Scientist: The target is a bacterial NADPH-dependent FMN reductase-like domain-containing protein.

Its sequence is: MSGRKSMKVKLIVLFFLLSTNLYAGPRILILVAGMDNNVVLGKELKSIADKKGAQTTIVELEKLDLPLYFPSKEKNPGIMAKGRIKKFRQQMYQAQSFVFCVPEYSGGLPPVLANAIAWVSRKGPTKDWRYAFKNKKVVLCSWSQSKGNRVLEDMNTMFDYCGMKIMSEKIQINSQKRKNSRNLNRAISQLI

The starting minibinder is: SEEDDERLREILTPIVRKLFAADGETPTDAEINVFFEAIRPISRAAPDPNEVDSALLAINGQV

The two are predicted to dock like this:
């Protein structure tokens, strides 16, 4: 084999890429379920976060089109679904923190949220099934026809179990609590 | 910790393999360990333990 290329050059390349990615700003993933209101809320929170120097991405959970999770499905989820699951997992892994904007359905979590978390809370880049979540900050948001207090509590329970750091400033919008720009800004500032 | 080291190795190894593959090479375990030992102090010094992991995962998508 002709001369092997210098490891020093490869190390320099890696350090350069690491420096560039470390200084690009915090990576925030905003996950949205439901329709109009929570999508609007997610977009507003993205605008606030981006203005504060974050790199934010919105994922609409219904548009992921993930199959229903159950253990036997993991091995063979279907050819097309495998790519969608892998892509979504990578988005979750790369995020430093999260925002969830969801409605309250049937007094609890929307099914699409529970399903998405089930697919991600599995062994992935490491043996730790909580890898995508553990020690990451999360802001909990709900804009619901109901009060929205139950879905906020259910997300708190689920994400605490997954090892997330749940931020104290939450967003709860309903017929009795209108959208409030100070609340939105405080909520995002917890992730900056 | 030993858990943090294992996590870093699992994330870093595919990146190192891609860097070598760009030159038509495959790294040895010893060579992978050189990269691990170079990055570990940076990972350990980070105030947010997920910051370096997030950056490395982004790099894996770039290389």
């Amino acid at each position: 084999m002709s001369g092997r290329k210098s490891m020093k050059v490869k190390l320099i390349v890696l350090f350069f890429l690491l420096s560039t990615n470390l200084y690009a700003g915090p990576r925030i993933l905003i996950l949205v379920a439901g329709m109009d209101n929570n999508v609007v809320l997610g977009k507003e929170l993205k605008s606030i976060a981006d203005k504060k120097g974050a790199q934010t991405t919105i994922v609409e959970l219904e548009k992921l089109d993930l199959p229903l999770y159950f253990p036997s499905k993991e091995k063979n989820p279907g050819i097309m679904a495998k790519g969608r699951i892998k892509k979504f997992r990578q988005q979750m892994y790369q995020a430093q923190s999260f925002v969830f904007c969801v409605p309250e359905y049937s007094g609890g979590l929307p099914p699409v949220l529970a399903n998405a978390i089930a697919w991600v809370s599995r062994k992935g880049p490491t043996k730790d099934w909580r890898y995508a979540f553990k020690n990451k900050k999360v802001v909990l948001c709900s804009w619901s026809q109901s009060k929205g207090n139950r879905v906020l509590e259910d997300m708190n329970t689920m994400f605490d179990y997954c090892g997330m750091k749940i931020m104290s400033e939450k967003i709860q919008i309903n017929s009795q609590k209108r959208k409030n720009s100070r609340n939105l800004n405080r909520a995002i500032s917890q992730l900056i | 910790s030993e858990e943090d080291d294992e996590r870093l190795r699992e994330i870093l190894t595919p990146i190192v393999r891609k860097l070598f593959a760009a030159d038509g090479e495959t790294p040895t375990d010893a060579e992978i360990n050189v990269f691990f030992e170079a990055i570990r102090p940076i990972s350990r010094a980070a105030p947010d333990p997920n910051e370096v992991d997030s950056a490395l995962l982004a790099i894996n998508g770039q290389v």

All structures and changes in binding here come from computation, not measurement.

The first mutation is L19V, in the binder's first helix, where leucine grazes the target's K10, V13 and L14. What happens?

Colleague: The mutant is predicted to bind about as well, so the parent sequence stays. Valine rests against the target's K10. Leucine makes so little contact that shortening it probably costs little.

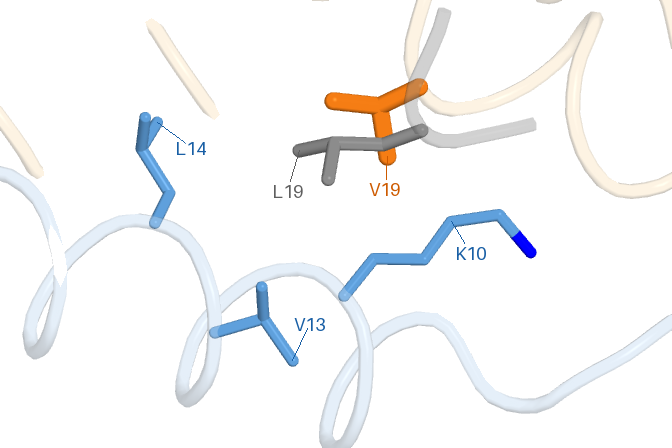
L19V near the target's K10, V13 and L14, with the old side chain gray, the new one orange and target residues blue. Here and below, any dashes link polar atoms that lie close in one sampled model; the text counts only contacts that most of the models share.

Scientist: What about A58V, in the third helix? Alanine only just reaches the target's N21, R27 and Q94.

Colleague: That one is predicted to bind better and becomes the parent sequence. Valine sits against the target's R27 and Q94, probably filling space that alanine leaves empty. The gain comes even though the binder's Q62 loses its hydrogen bond to the target's N21.

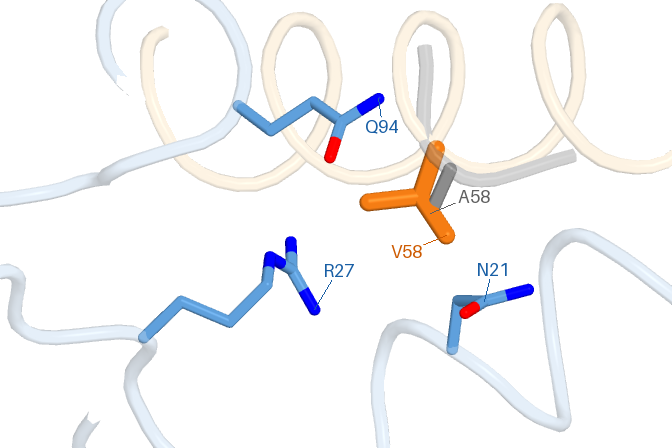
A58V with the target's N21, R27 and Q94.

Scientist: Next come F35E and D53N together. F35, in the second helix, lies against the target's M7, K10, L11 and L14, while D53, in the third, brushes its Y131.

Colleague: The pair is predicted to bind far worse and is dropped. The complex has no reliable placement, so the new contacts are unknown. I suspect the charge replacing an aromatic ring on a largely hydrophobic patch, but the two mutations can't be separated.

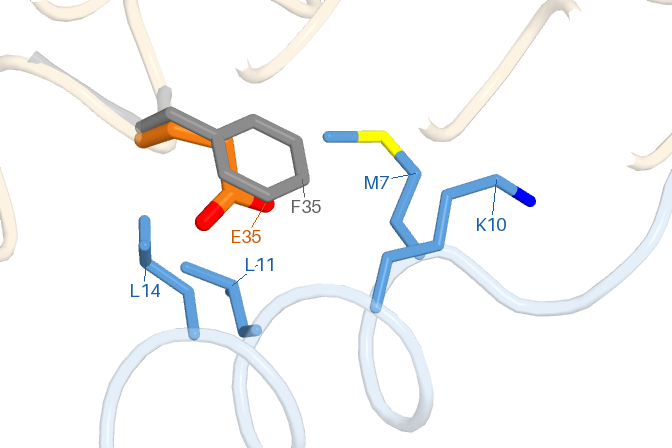
F35E, overlaid on the parent sequence's pose, with the target's M7, K10, L11 and L14.

Scientist: And E51R with L57Y, both in the third helix? E51 touches the target's L22. L57 contacts its Y93, P125 and Y131, and forms a backbone hydrogen bond with Q94.

Colleague: Predicted binding hardly moves, and neither is kept. Arginine hydrogen-bonds to the backbone of the target's L22 and A24 and touches Q96, while tyrosine meets Q90, Y93, Q94 and P125. However, the binder's S54 loses its hydrogen bond to the target's Q94, so gains and losses may cancel.

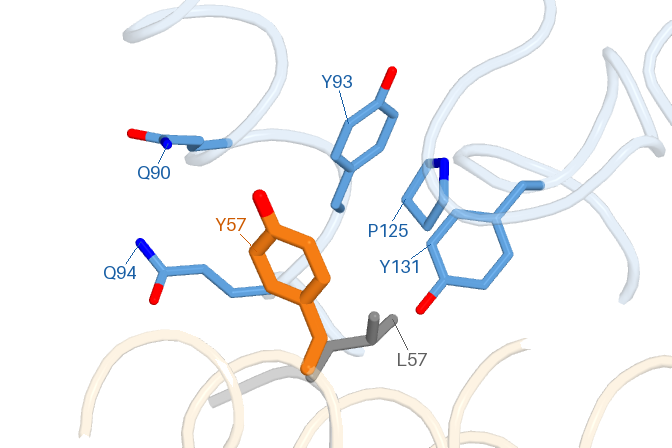
L57Y among the target's Q90, Y93, Q94, P125 and Y131.

Scientist: E31, in the second helix, forms a salt bridge with the target's R4 and leans on its M7. What does E31R do?

Colleague: It is predicted to bind much worse, with no dependable binding arrangement, so glutamate stays. Reversing the charge beside the target's R4, with K5 and K10 nearby, plausibly turns attraction into repulsion.

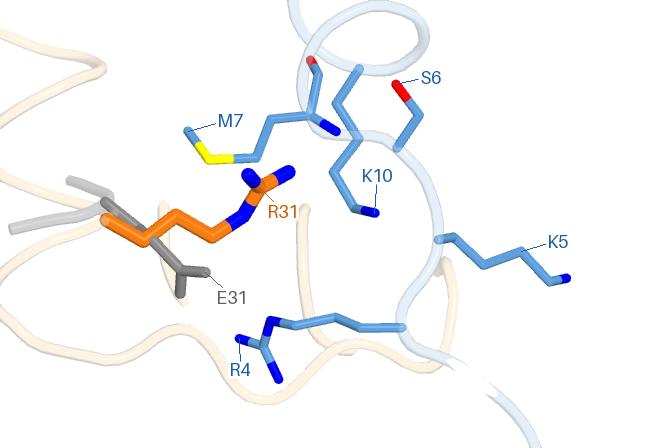
E31R, superimposed on the parent sequence's pose, with the target's R4, K5, S6, M7 and K10.

Scientist: How does D53F fare? The aspartate has only that glancing contact with the target's Y131.

Colleague: The mutant is predicted to bind better, and D53F joins A58V in the parent sequence. Phenylalanine makes no consistent contact with the target, so direct contacts don't explain the gain. The effect may be indirect: the binder's R7 gains a hydrogen bond to the backbone of the target's Y131, and its E3 pairs with the target's K134, although the binder's I11 and L57 lose touch with Y131.

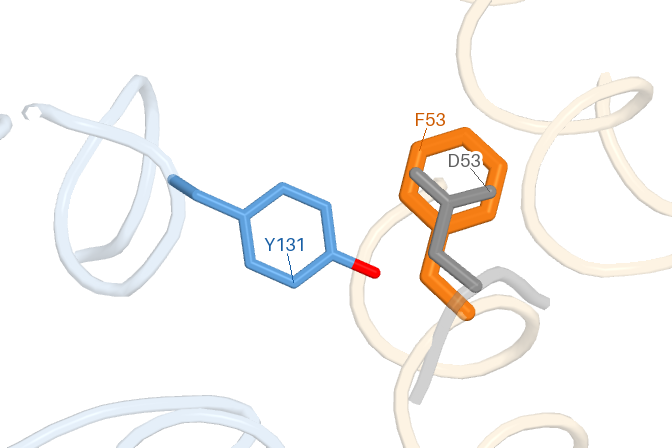
D53F and the target's Y131.

Scientist: D23, in the first helix, makes a salt bridge with the target's K10. What if it becomes glutamate, D23E?

Colleague: There is no real change in predicted binding, and aspartate is retained. Glutamate only skims the target's K10, and the binder's E25 and T26 lose hydrogen bonds to the target's K5 and R4. Those links seem dispensable, perhaps because the negative charge remains near this basic stretch.

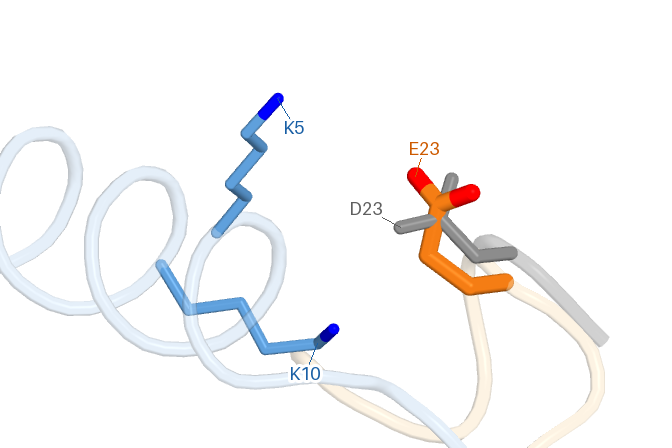
D23E beside the target's K5 and K10.

Scientist: Now S54V, in the third helix. Serine hydrogen-bonds to the backbone of the target's Q94 and touches Q96.

Colleague: This mutant is predicted to bind far worse and is set aside. Valine contacts the target's Q94, A95 and Q96 but has no hydroxyl to offer. That bond also disappears in the E51R and L57Y mutant without a net penalty, so a branched, nonpolar group crowding the target's backbone may be part of the cost.

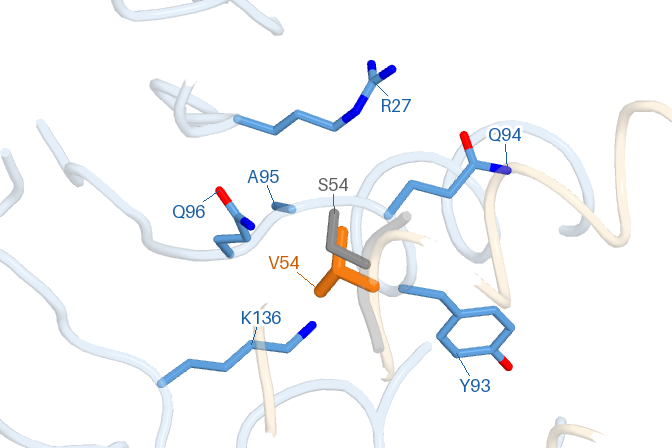
S54V with the target's R27, Y93, Q94, A95, Q96 and K136.

Scientist: What about I42L? This second-helix isoleucine nestles against the target's F15 and L18.

Colleague: The two versions are predicted to bind similarly, so isoleucine stays. Leucine meets the same target residues more lightly. It has the same size and hydrophobic character, which may be enough here.

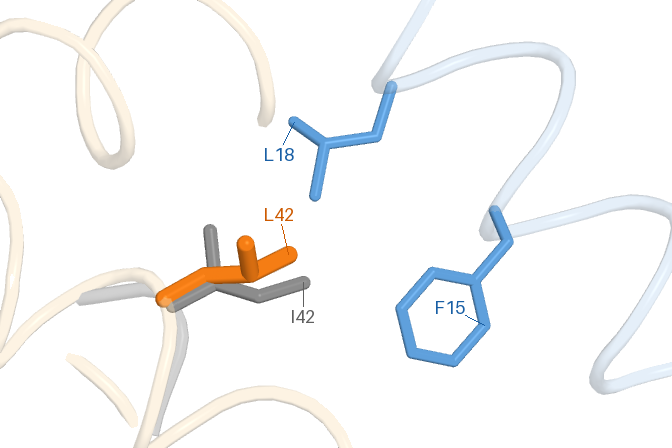
I42L next to the target's F15 and L18.

Scientist: Then there is R7M, in the first helix. Arginine lies against the target's Y131 and hydrogen-bonds to its backbone, while sitting near the like-charged K136.

Colleague: Methionine is predicted to make binding much worse, and it isn't adopted. It still touches the target's Y131, but the hydrogen bond is gone. Arginine's polar tip appears to be worth more than any relief from repulsion by K136.

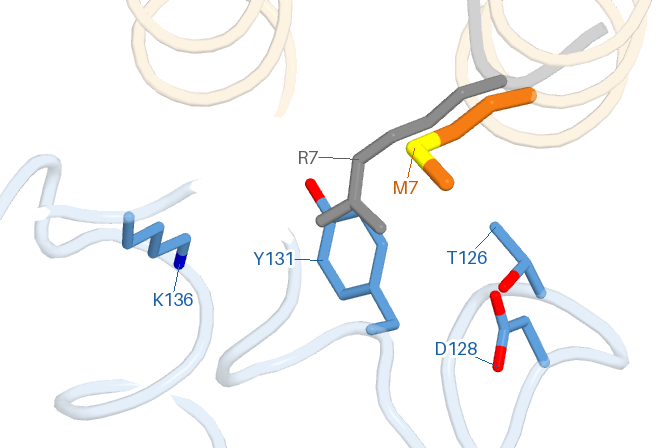
R7M with the target's T126, D128, Y131 and K136.

Scientist: Take T13V with I59T. T13, in the first helix, has no lasting target contact, and I59, in the third, rests on the target's L17 and L18.

Colleague: Together they are predicted to bind worse, so the parent sequence stands. V13 stays clear of the target. T59 keeps the target's L17 and hydrogen-bonds to N21, but loses L18, as does the binder's I42. Reduced hydrophobic contact is the likelier cause, though T13V could contribute.

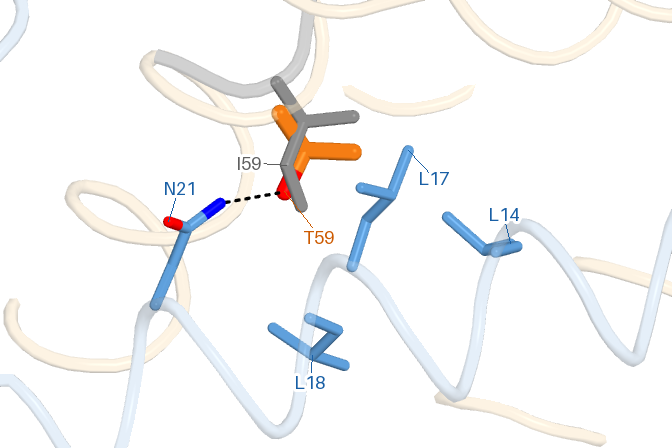
I59T with the target's L14, L17, L18 and N21.

Scientist: Back at E31, with its salt bridge to the target's R4 and its contact with M7, what does E31Q give?

Colleague: It is predicted to bind far worse, and glutamate remains. Glutamine keeps the contact with the target's M7 but loses the salt bridge. Since it has nearly the same shape as glutamate, and arginine also fares badly, the negative charge is probably what counts.

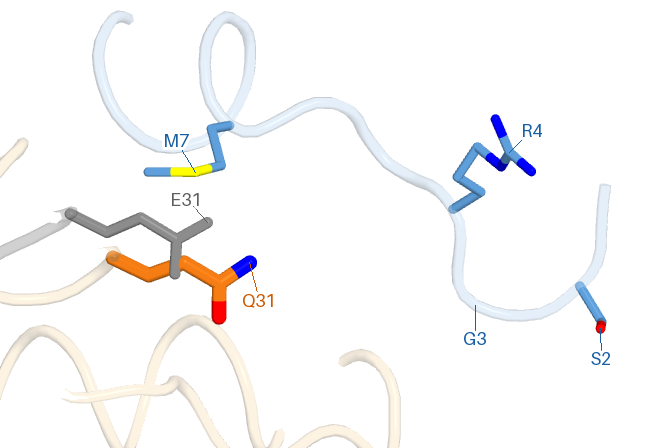
E31Q near the target's S2, G3, R4 and M7.

Scientist: And R7L, replacing the arginine that touches the target's Y131 and bonds to its backbone?

Colleague: The mutant is predicted to bind much worse and is discarded. Leucine contacts the target's T126 and Y131, but like methionine, it cannot donate a side-chain hydrogen bond. Both results suggest that nonpolar contact alone is insufficient here.

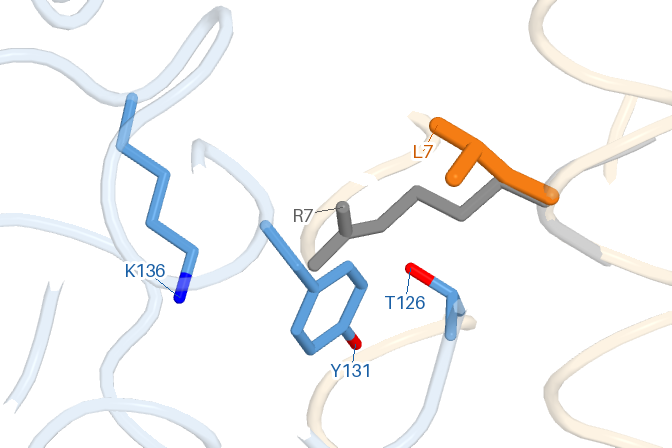
R7L with the target's T126, Y131 and K136.

Scientist: Now E51R is paired with L57E. In the current parent sequence, E51 touches the target's L22 and Q96, and L57 touches its Q94.

Colleague: This combination is predicted to bind better, and both mutations enter the parent sequence. R51 hydrogen-bonds to the backbone of the target's L22 and lies along L22, G25, P26 and Q96. E57 contacts the target's Y93, Q94 and Y131, and hydrogen-bonds to Y131. Both seem to suit a surface with exposed polar groups. Neither can take sole credit, since the earlier E51R mutant differs at position 53 as well as 57.

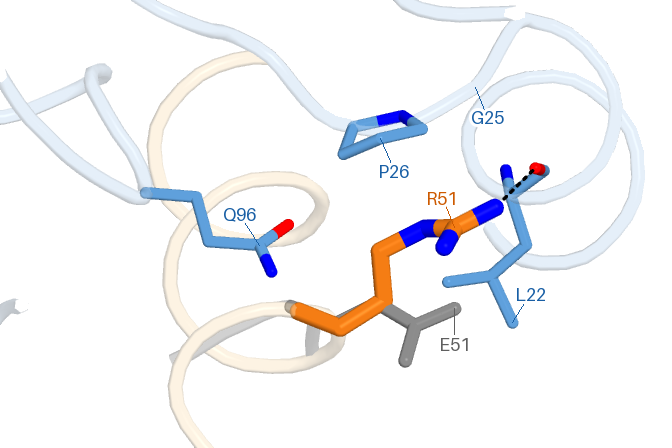
E51R with the target's L22, G25, P26 and Q96.

Scientist: What about R51Q with A55R? R51 has that backbone bond and spans the target's L22, G25, P26 and Q96. A55, a helical turn away, lightly touches the target's L18, N21 and L22.

Colleague: Binding is predicted to be far worse, so neither carries forward. Q51 only grazes the target's A24 and Q96. R55 contacts the target's L18 and N21 and hydrogen-bonds to the backbone of N21 and A24, while the binder's I39 loses the target's L18. The cost could come from lost contacts at 51, added bulk at 55, or both.

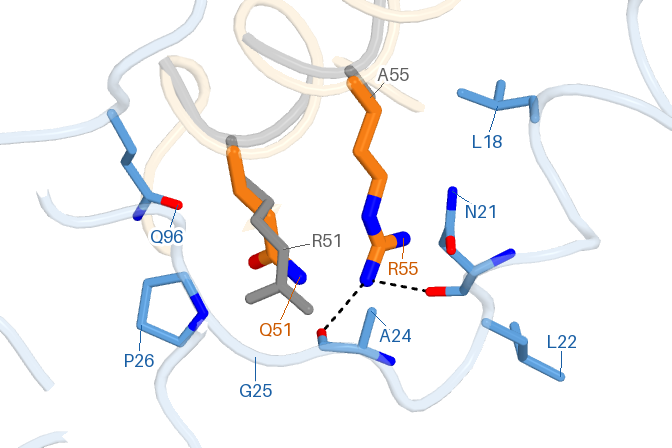
A55R and R51Q with the target's L18, N21, L22, A24, G25, P26 and Q96.

Scientist: And R51H alone, starting from those same arginine contacts?

Colleague: It is predicted to bind about equally well, and arginine stays. Histidine preserves the hydrogen bond to the target's L22 backbone and the contacts with L22, G25, P26 and Q96. As histidine is mostly neutral, these interactions probably matter more than a positive charge.

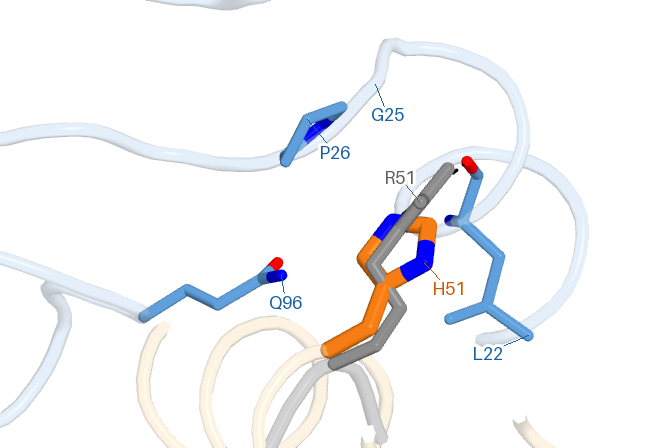
R51H with the target's L22, G25, P26 and Q96.

Scientist: L56, in the third helix, sits against the target's L18. How does L56S do?

Colleague: It is predicted to bind far worse and is left out. The mutant has no trustworthy position on the target, so I can't describe new contacts. A small polar serine may leave a hydrophobic gap beside the target's L18, or unsettle the binder's own helices.

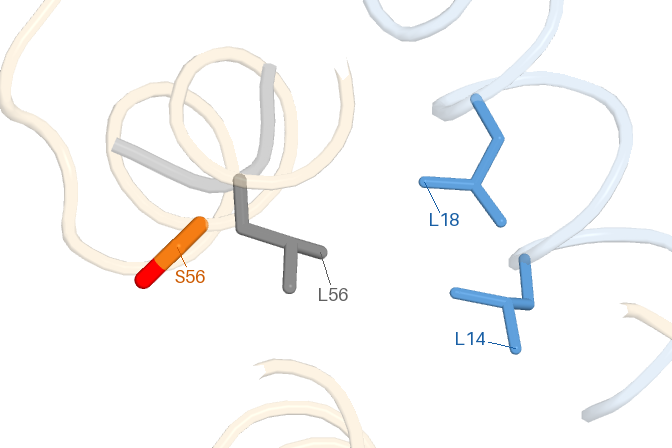
L56S near the target's L14 and L18.

Scientist: What about V34T, where the second-helix valine touches the target's M7?

Colleague: Predicted binding is essentially unchanged, so valine is kept. Threonine has no persistent target contact. The binder's F20 also loses the target's R4, and its E25 loses the hydrogen bond to the target's K5. The valine contact is probably peripheral.

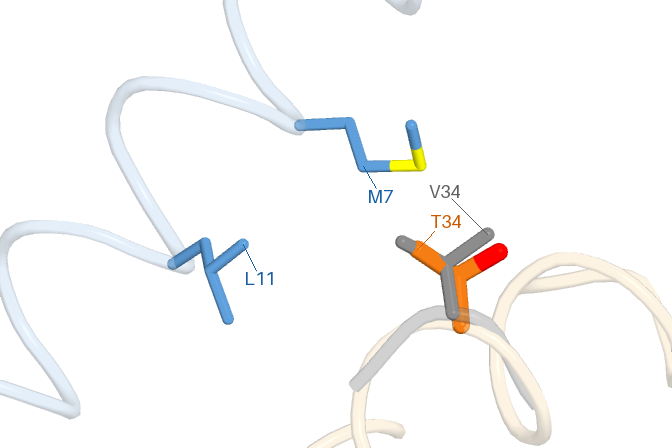
V34T with the target's M7 and L11.

Scientist: Which design comes out best overall?

Colleague: The one carrying E51R, D53F, L57E and A58V. It is predicted to bind far better than the starting design, and its modelled interface is confident.

Its sequence is: SEEDDERLREILTPIVRKLFAADGETPTDAEINVFFEAIRPISRAAPDPNRVFSALEVINGQV

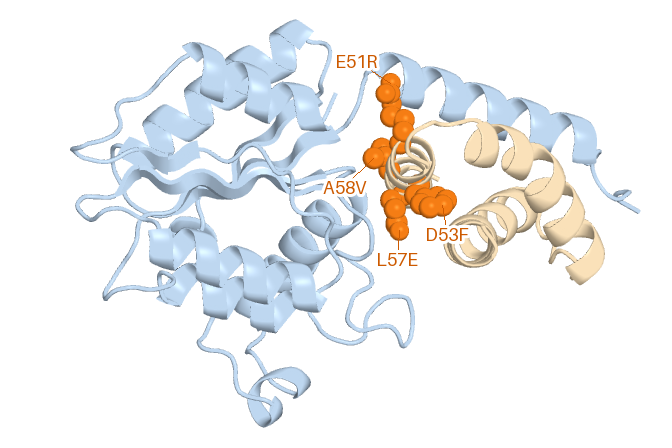
The final complex, with the target pale blue, the binder pale orange and the side chains changed from the start as orange spheres.

Scientist: So what does this target want from a binder?

Colleague: The predictions favor hydrophobic side chains along the target's helix from M7 to L18, supplied by the binder's F35, I39, I42, L56 and I59. Avoid polar replacements at 56, and probably at 35 and 59, where the evidence comes from paired mutations.

Around that patch, they favor specific polar partners: a negative charge at binder position 31 for the target's R4, arginine at 7 for the target's Y131 backbone, and serine at 54 for its Q94 backbone. Avoid neutralizing or reversing E31, or making 7 or 54 nonpolar.

In the binder's third helix, the predictions favor valine over alanine at 58, phenylalanine over aspartate at 53 for unclear reasons, and arginine or histidine at 51 together with glutamate at 57. They disfavor combining glutamine at 51 with arginine at 55. Binder positions 19, 23, 34 and 42 tolerate conservative swaps, with no predicted gain.